Mutating a minibinder against a bacterial tetratricopeptide repeat protein

The target was a tetratricopeptide repeat protein from Nocardia tengchongensis.

Target sequence: MDDARNALVLCRGRLSLAPHRYGPVLLTALDELARSLDKTGEPGQALPLGEELAHILRRLAPRRPRYDPFLAGALHQLGGYISDAGDPTGALRAADESLRLYRRLDDEQPGSFGHQLDSATHSRTLFLDRLKHQG

Starting binder sequence: DDDDDDDDDDDDDNMSLDDLEKELRLLIKIPKNFMKGFDKLIKKAKKDLKKGKVSKDDLFDLKESRSKFKFLYNYYKKQLKKVLKRKAAQ

Predicted complex (target, then binder):
């Protein structure tokens, strides 16, 4: 993990100087690390990485719409990290944002995001169930 | 088409070969260090698989993550070799 963290520091430090070179690898690394930490029982470490990923993508997507699918996926995953950290209300907000974006993308290219819509809808149902059991 | 990123890379074409070499040597370190990080996660996940704490699909996904960084590492190494060849030809 220290090696991966050192690589993140390098990417972050060079991002504003060379976003074309360091942006794609930083985005991929944040996504892959957050997913892996969540899967290996470390959702507390996954959450801030997922938040950073979504933050960067929100800034990139208005100028580069090709990042919209990545942003929608990152928000869906972020909902999972938020839920696993014990906040199903925040998880629902992230899932709803992801679904709104996937619906817009699917309207623009019909049938292209059916699987992603189904997956994010399923996650939303799970977050609702968690919220009901939090009481 | 799908290659809109090529327009965003025009600044690289103005770099000297010495500057491009320095940049590529930094770029190589990034996927190399991620591969090391994922090697540790994969090692842990193999132990956790035996204990039933992670699935075979989880382990496969970690290996796929590592493979993405291995591809990027090899790409930057190839670009560096091209730059070193060009410098030697001058």
């Amino acid at each position: 993990m220290d090696d991966a963290r050192n690589a993140l520091v390098l990417c972050r430090g060079r991002l504003s100087l060379a976003p074309h070179r360091y942006g794609p690898v930083l985005l991929t690394a944040l996504d892959e690390l957050a997913r892996s930490l969540d899967k290996t029982g470390e959702p507390g470490q996954a959450l801030p990485l997922g938040e950073e990923l979504a933050h960067i993508l929100r800034r990139l997507a208005p100028r580069r719409p090709r990042y919209d699918p990545f942003l929608a996926g990152a928000l869906h995953q972020l909902g999972g990290y938020i839920s696993d950290a014990g906040d199903p209300t925040g998880a629902l907000r992230a899932a709803d944002e992801s679904l709104r974006l996937y619906r817009r993308l699917d309207d623009e290219q019909p049938g292209s995001f059916g699987h992603q819509l189904d997956s994010a809808t399923h996650s939303r149902t799970l977050f609702l169930d968690r919220l009901k059991h939090q009481g | 088409d799908d290659d809109d990123d090529d327009d965003d890379d025009d600044d690289d074409d103005n770099m000297s070969l010495d500057d491009l070499e320095k940049e590529l040597r930094l770029l190589i370190k990034i996927p190399k260090n991620f591969m090391k990080g994922f090697d540790k996660l994969i090692k842990k996940a193999k132990k956790d698989l035996k204990k039933g704490k992670v699935s075979k699909d989880d382990l496969f996904d970690l290996k796929e993550s590592r493979s993405k960084f291995k591809f990027l590492y090899n790409y930057y190494k190839k670009q560096l070799k091209k730059v070193l060849k060009r410098k030697a030809a001058q």

All structures and outcomes described here are predictions from a structural model and have not been verified by measurement.

The first trial introduced Asp4Ser/Glu23Asn into the starting binder, which served as the template. The pair was predicted to diminish binding greatly. Asp4, in the binder's acidic N-terminal loop, had formed a salt bridge with the target's Arg66, whereas serine made no lasting contact. Glu23, in the binder's first helix, had formed a salt bridge with the target's Arg14, packed against its Arg21 and hydrogen bonded to its Tyr22. The shorter, neutral asparagine only grazed Arg14 and Tyr22, and the binder shifted. Removing negative charge opposite arginines probably caused the decline, although the trial could not apportion it between the mutations. The template was kept.

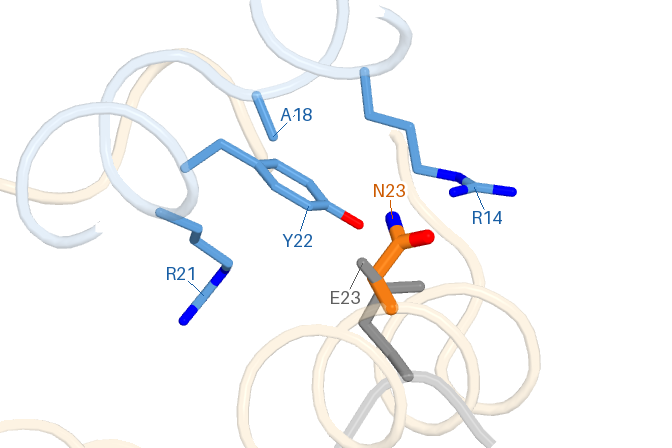
Glu23Asn beside the target's Arg14, Ala18, Arg21 and Tyr22, with the old side chain in gray, the new one in orange and target residues in blue. These views use one predicted model apiece and draw its polar contacts as dashes; the description keeps to bonds found in a majority of the models.

Leu26Glu, one turn farther along the first helix, was predicted to diminish binding sharply and was discarded. Leucine had packed against the target's Arg14. Glutamate might have been expected to pair with that arginine, but it merely brushed the target's Leu10. The binder moved, and its Ile30 and Phe34 lost contact with the target's Tyr22 and Leu8, respectively. In this template, the leucine may have helped to seat the neighboring hydrophobic side chains.

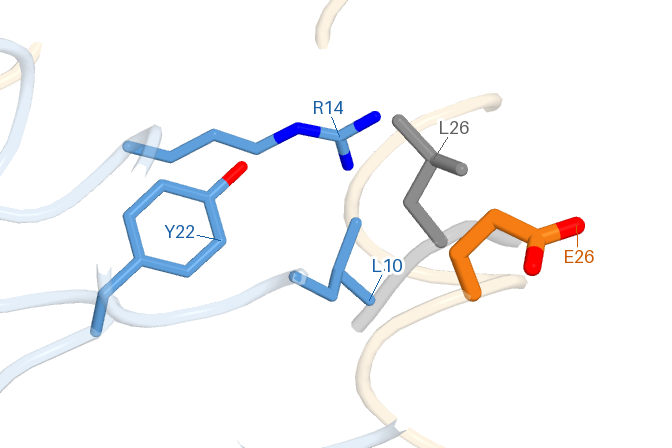
Leu26Glu with the target's Leu10, Arg14 and Tyr22.

The next trial, Ile30Leu/Leu72Phe, gave a large predicted boost in binding. At position 30, leucine retained the isoleucine's contacts with the target's Leu10, Cys11 and Tyr22, and exchanged Val25 for Ala7. In the second helix, Leu72 had touched only the target's Val25, while the broader phenylalanine also covered Pro24 and Thr28. The binder's Phe34 gained contacts with the target's Cys11 and Val25 as well. A closer fit to this largely nonpolar surface was the likely explanation, though neither mutation was tested alone. The double mutant became the template.

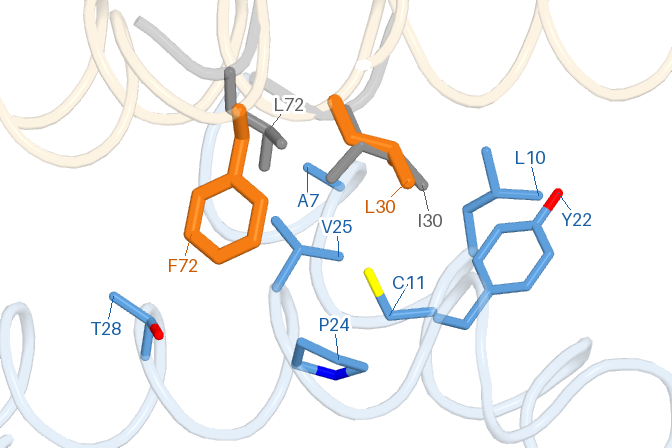
Ile30Leu/Leu72Phe with the target's Ala7, Leu10, Cys11, Tyr22, Pro24, Val25 and Thr28.

With Phe38Leu, predicted binding was much diminished. The phenylalanine, in the first helix, had rested against the target's Glu32 and Leu33, but leucine made no steady contact. The binder's Leu30 also lost its packing against the target's Leu10 and Tyr22. Leucine preserved hydrophobic character but apparently lacked the reach of the aromatic ring, so Phe38 was retained.

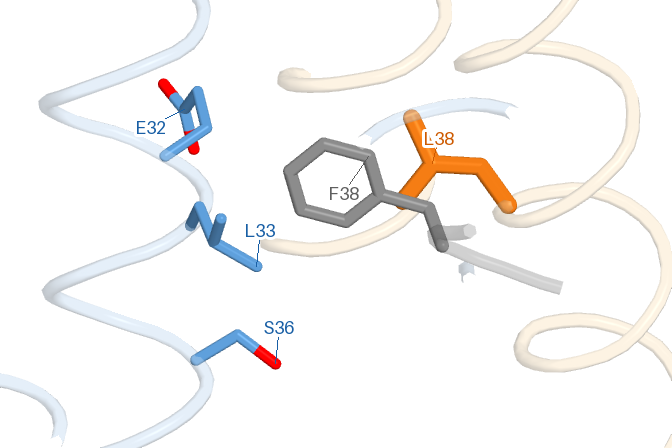
Phe38Leu with the target's Glu32, Leu33 and Ser36.

Lys44Asn/Val54Glu was predicted to diminish binding and was not adopted. Lys44, late in the first helix, had lightly touched the target's Thr40, and Val54, in the loop between the helices, had lightly touched its Lys39. Neither replacement held a contact. The binder shifted, altering the packing of its Leu30 and Phe34, but the loss of such faint contacts did not readily explain the result.

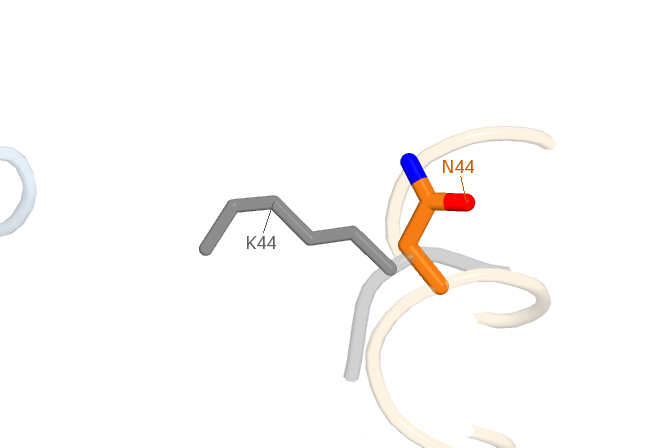
Lys44Asn, with the old binder laid onto the new pose and no target residue near enough to be drawn.

A steep drop in predicted binding followed Ser65Asn. The serine, in the second helix, had both packed against and hydrogen bonded to the target's Glu32. With asparagine, the model could not place the binder reliably, so no new contacts could be assigned. Asparagine can also donate hydrogen bonds, which suggested that the small size or particular geometry of serine mattered here. The template kept Ser65.

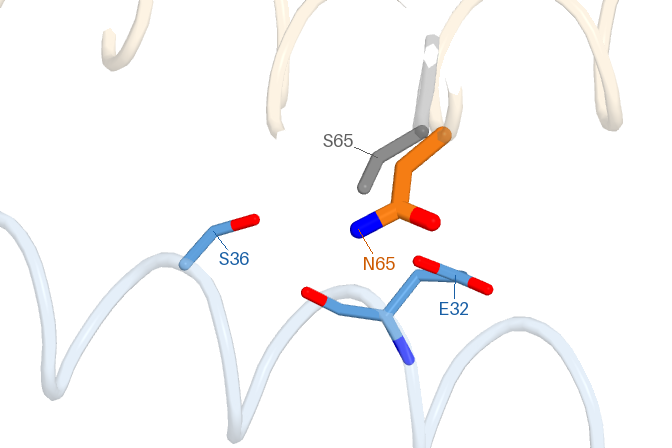
Ser65Asn near the target's Glu32 and Ser36, with the variant laid onto the template's pose.

Leu62Ile, also in the second helix, was predicted to boost binding. Both side chains packed against the target's Ser36, and no other contact changed, so the contacts did not account for the gain. Isoleucine branches closer to the backbone than leucine and may simply have fitted the space better. The mutation was carried forward, giving a template with Leu30, Ile62 and Phe72.

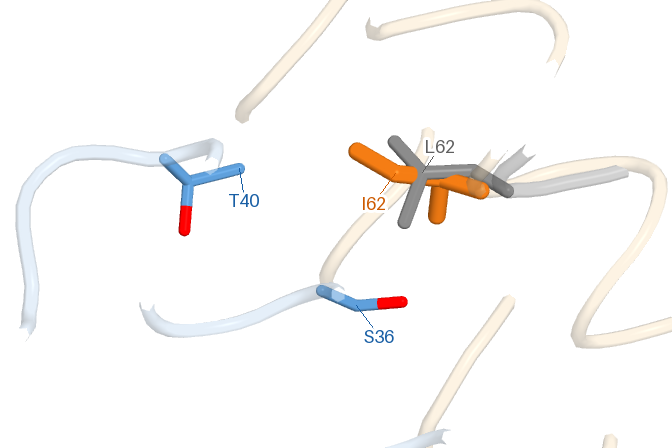
Leu62Ile with the target's Ser36 and Thr40.

Leu26Glu/Val54Ile left predicted binding essentially unchanged, and the template stood. Leu26 now only skimmed the target's Tyr22, and glutamate only skimmed its Arg14. At position 54, valine and isoleucine were equally marginal against the target's Lys39. The binder's Asp11 picked up a hydrogen bond to the backbone of the target's His20. Leu26Glu had been costly in the starting design, where the leucine packed more firmly. Its effect therefore seemed to depend on its surroundings, although compensation by Val54Ile could not be excluded.

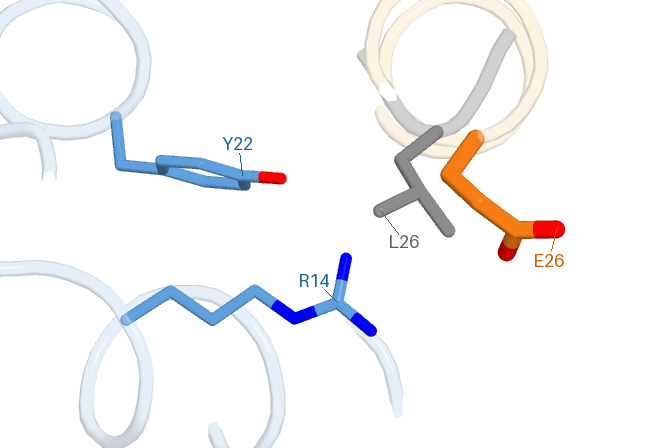
Leu26Glu with the target's Arg14 and Tyr22.

The combination Asp11Leu/Glu23Ser was predicted to diminish binding severely. Neither side chain at loop position 11 made a stable contact. Serine at position 23 preserved the hydrogen bond to the target's Tyr22 but gave up the packing against that ring and the salt bridge to its Arg14. The binder's Leu26 moved in against the target's Leu10, Arg14 and Tyr22, while its Leu30 lost contact with Leu10 and Tyr22. The changes pointed toward position 23 without isolating it, and both mutations were dropped.

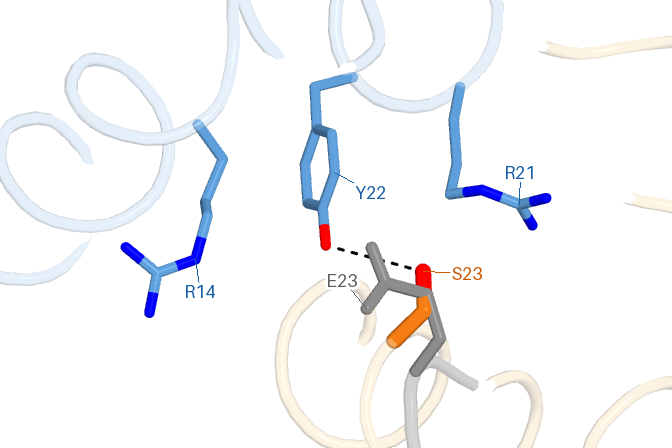
Glu23Ser with the target's Arg14, Arg21 and Tyr22.

Asp11Leu/Leu24Asn had no appreciable effect on predicted binding. Position 11 again stayed clear of the target. Leu24, in the first helix, had made no steady contact, whereas asparagine hydrogen bonded to the target's Arg21. Meanwhile, the binder's Asp12 lost its salt bridge to that arginine, so one polar interaction may have offset the other. The template was unchanged.

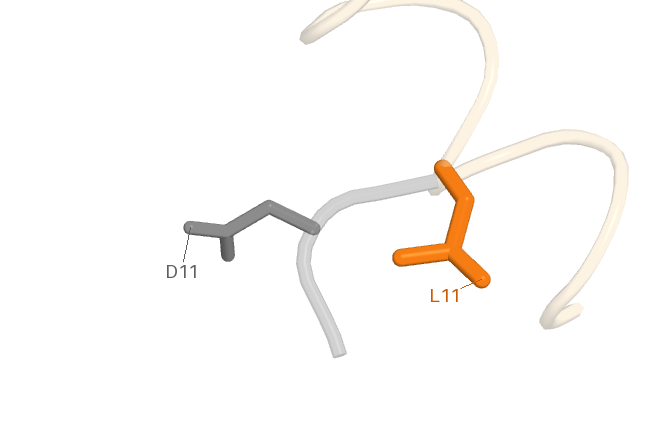
Asp11Leu, with the old binder laid onto the new pose and no target residue within drawing range.

Predicted binding also held level with Asp48Gln, near the end of the first helix. Aspartate had scarcely reached the target's Thr40, while the longer glutamine packed against it and hydrogen bonded to its backbone. The binder's Lys44 gained a salt bridge with the target's Glu42. Polar contacts at an interface edge compete with water, which may explain why these additions brought no benefit. The mutation was not kept.

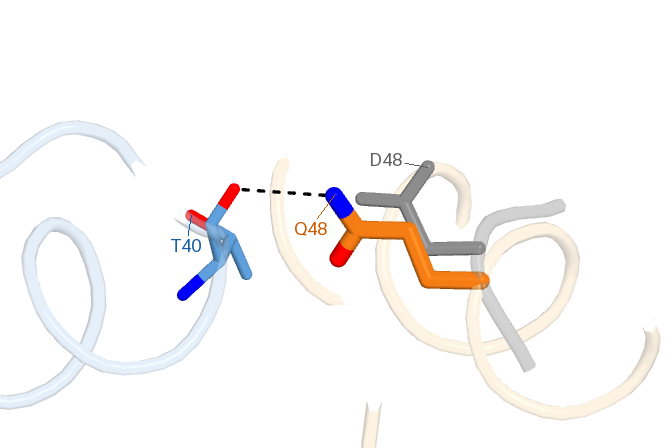
Asp48Gln with the target's Thr40.

Leu30Glu/Ala45Asp was predicted to diminish binding markedly and was set aside. Glutamate at position 30 still lay against the target's Ala7, Leu10 and Cys11, but no longer against its Tyr22. Position 45, in the first helix, only grazed the target's Thr40 before and after. The likeliest cause was the cost of stripping water from a carboxylate among nonpolar neighbors, although Asp45 may have contributed.

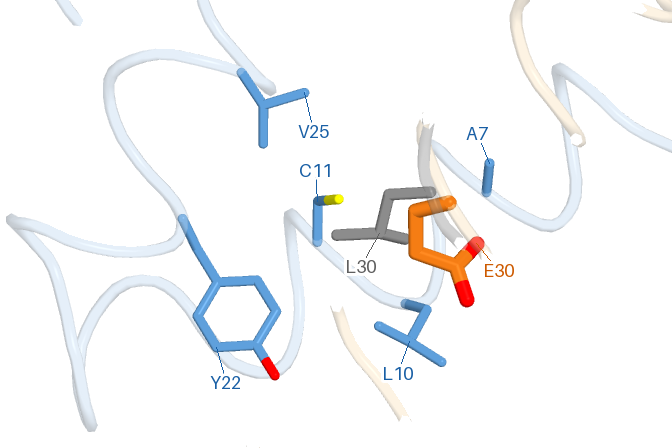
Leu30Glu with the target's Ala7, Leu10, Cys11, Tyr22 and Val25.

Glu23Ser was then tried alone and was predicted to diminish binding, though less than it had with Asp11Leu. Once more, the hydrogen bond to the target's Tyr22 survived while the salt bridge to its Arg14 disappeared, and the binder's Leu30 and Phe34 lost some of their packing. This trial isolated position 23 and suggested that a hydrogen bond could not substitute for the charge and length of glutamate. The contacts did not explain the additional penalty seen with Asp11Leu. Glu23 remained in the template.

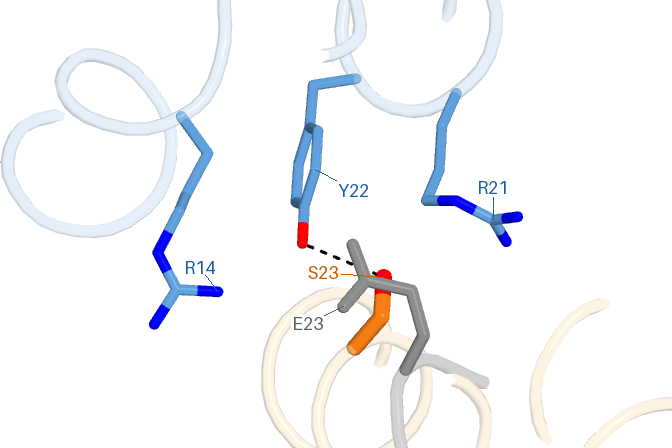
Glu23Ser alone, with the target's Arg14, Arg21 and Tyr22.

For Phe34Asn/Tyr76Trp, the model predicted greatly diminished binding. Phe34, in the first helix, had occupied a hydrophobic pocket lined by the target's Ala4, Ala7, Leu8, Cys11, Val25, Ala29 and Leu33. Tyr76, in the second helix, had only fleetingly met the target's Arg21 and Val25. The variant had no dependable bound arrangement and was rejected. A small polar amide would fill such a pocket poorly, making Phe34Asn the more plausible cause, but the tryptophan's effect was not separated.

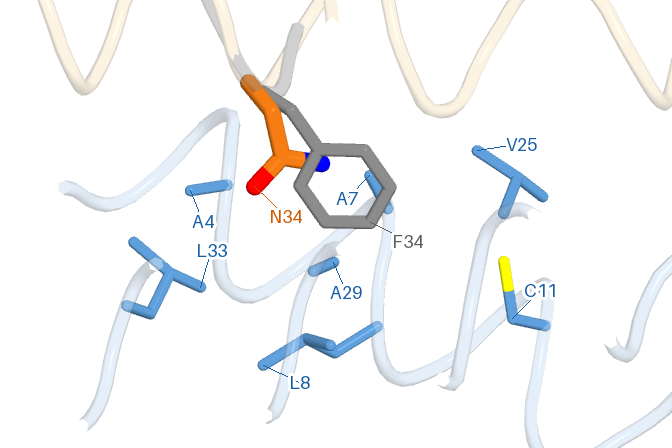
Phe34Asn among the target's Ala4, Ala7, Leu8, Cys11, Val25, Ala29 and Leu33, with the variant laid onto the template's pose.

Leu41Trp, in the first helix, was predicted to diminish binding heavily. Leucine had packed only against the target's Met1, whereas tryptophan also reached its Leu33, Ser36 and Leu37. Across the interface, the binder's Phe69 lost contact with the target's Val25. The bulky indole may have disturbed the seating of the two helices, illustrating that a side chain can touch more of a target without fitting it better. Leu41 was kept.

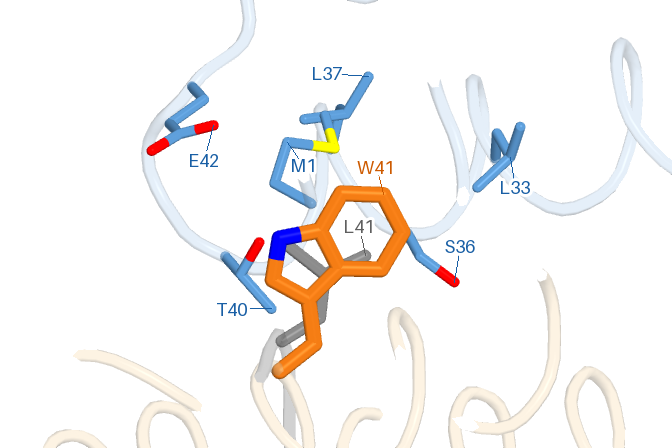
Leu41Trp with the target's Met1, Leu33, Ser36, Leu37, Thr40 and Glu42.

Asp61Gly/Ser65Ile likewise brought a large fall in predicted binding, and the model found no reliable placement for the binder. The mutations removed two polar interactions from the second helix: the salt bridge from Asp61 to the target's Lys39 and the hydrogen bond from Ser65 to its Glu32. Glycine also tends to destabilize helices. The result agreed with Ser65Asn in suggesting little room at position 65, but could not establish the separate importance of Asp61. Neither mutation was retained.

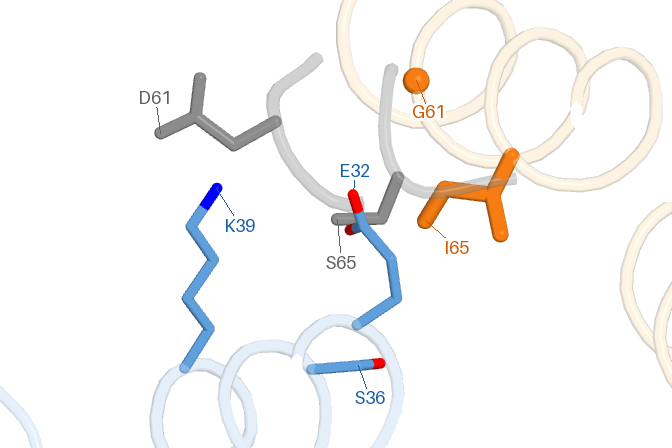
Asp61Gly/Ser65Ile near the target's Glu32, Ser36 and Lys39, with the variant laid onto the template's pose.

Asp7Glu/Asp10Ala, in the N-terminal loop, made little difference to predicted binding. Asp7 had brushed the target's His20, Arg64 and Arg66, and Asp10 its Arg21. Neither replacement maintained a contact. These aspartates probably lay in a mobile segment and contributed little individually. The template stayed as it was.

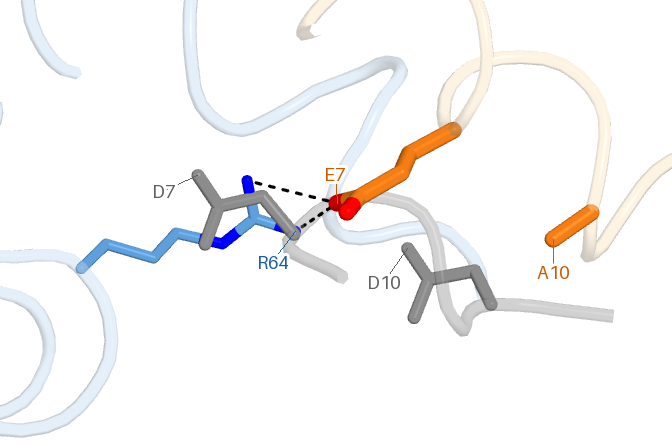
Asp7Glu/Asp10Ala near the target's Arg64, with the old binder laid onto the new pose.

Asp7His/Lys44Arg was predicted neither to boost nor to diminish binding, and was not carried forward. Histidine lost the faint contacts of Asp7. Lys44, which in this template hydrogen bonded to the backbone of the target's Thr40, gave way to an arginine that formed a salt bridge with its Glu42. The exchange of one peripheral polar interaction for another appeared to be roughly even.

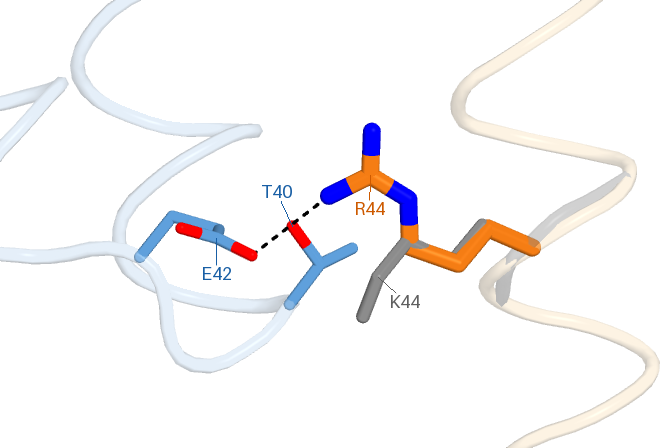
Lys44Arg with the target's Thr40 and Glu42.

Leu41Phe/Phe72Gln was predicted to diminish binding, so the template was retained. Phenylalanine at position 41 added the target's Ser36 and Leu37 to the existing contact with Met1. Glutamine at position 72 still touched the target's Val25 and Thr28, and hydrogen bonded to the latter, but no longer covered Pro24. The binder's Ile62 lost the target's Ser36, and its Phe69 lost Val25, as had happened with Leu41Trp. Crowding at position 41, reduced nonpolar coverage at position 72, or both could have been responsible.

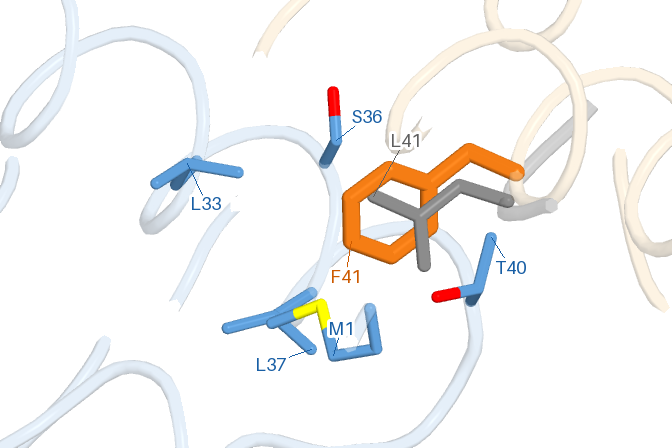
Leu41Phe with the target's Met1, Leu33, Ser36, Leu37 and Thr40.

The best design overall was therefore Ile30Leu/Leu62Ile/Leu72Phe. Its interface was modelled with confidence, and it was predicted to bind far better than the starting design.

Final binder sequence: DDDDDDDDDDDDDNMSLDDLEKELRLLIKLPKNFMKGFDKLIKKAKKDLKKGKVSKDDLFDIKESRSKFKFFYNYYKKQLKKVLKRKAAQ

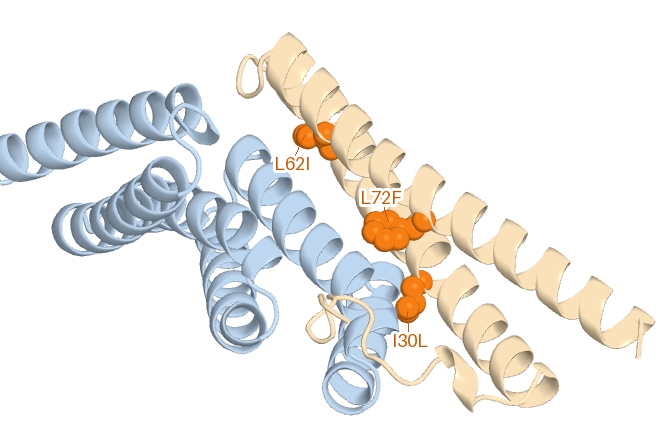
The final complex, with the target in pale blue, the binder in pale orange and the side chains that differ from the start as orange spheres.

Taken together, the predictions favored a well-fitted hydrophobic center. On the binder's first helix, this meant Leu30 against the target's Ala7, Leu10, Cys11 and Tyr22, Phe34 in the adjacent pocket, and Phe38 against the target's Glu32, Leu33 and Ser36. On the second helix, it meant Ile62 against the target's Ser36, and Phe72 over its Pro24, Val25 and Thr28, beside the binder's unmutated Phe69. Around this center, the predictions favored a long acidic side chain at position 23 for the target's Arg14 and Tyr22, and a small serine at position 65 for its Glu32. The salt bridge from Asp61 to the target's Lys39 was also part of the best design, though never tested alone.

The predictions argued against shrinking Phe38, enlarging Ser65, replacing Glu23 with a short neutral residue or putting an aromatic ring in place of Leu41. Polar residues at positions 30, 34 and 72 also fared poorly, although each was tried only with another mutation. New polar contacts at the margins, from binder positions 24, 44 and 48, brought no predicted gain. The improvements came from adjusting the shapes of hydrophobic side chains already facing the target.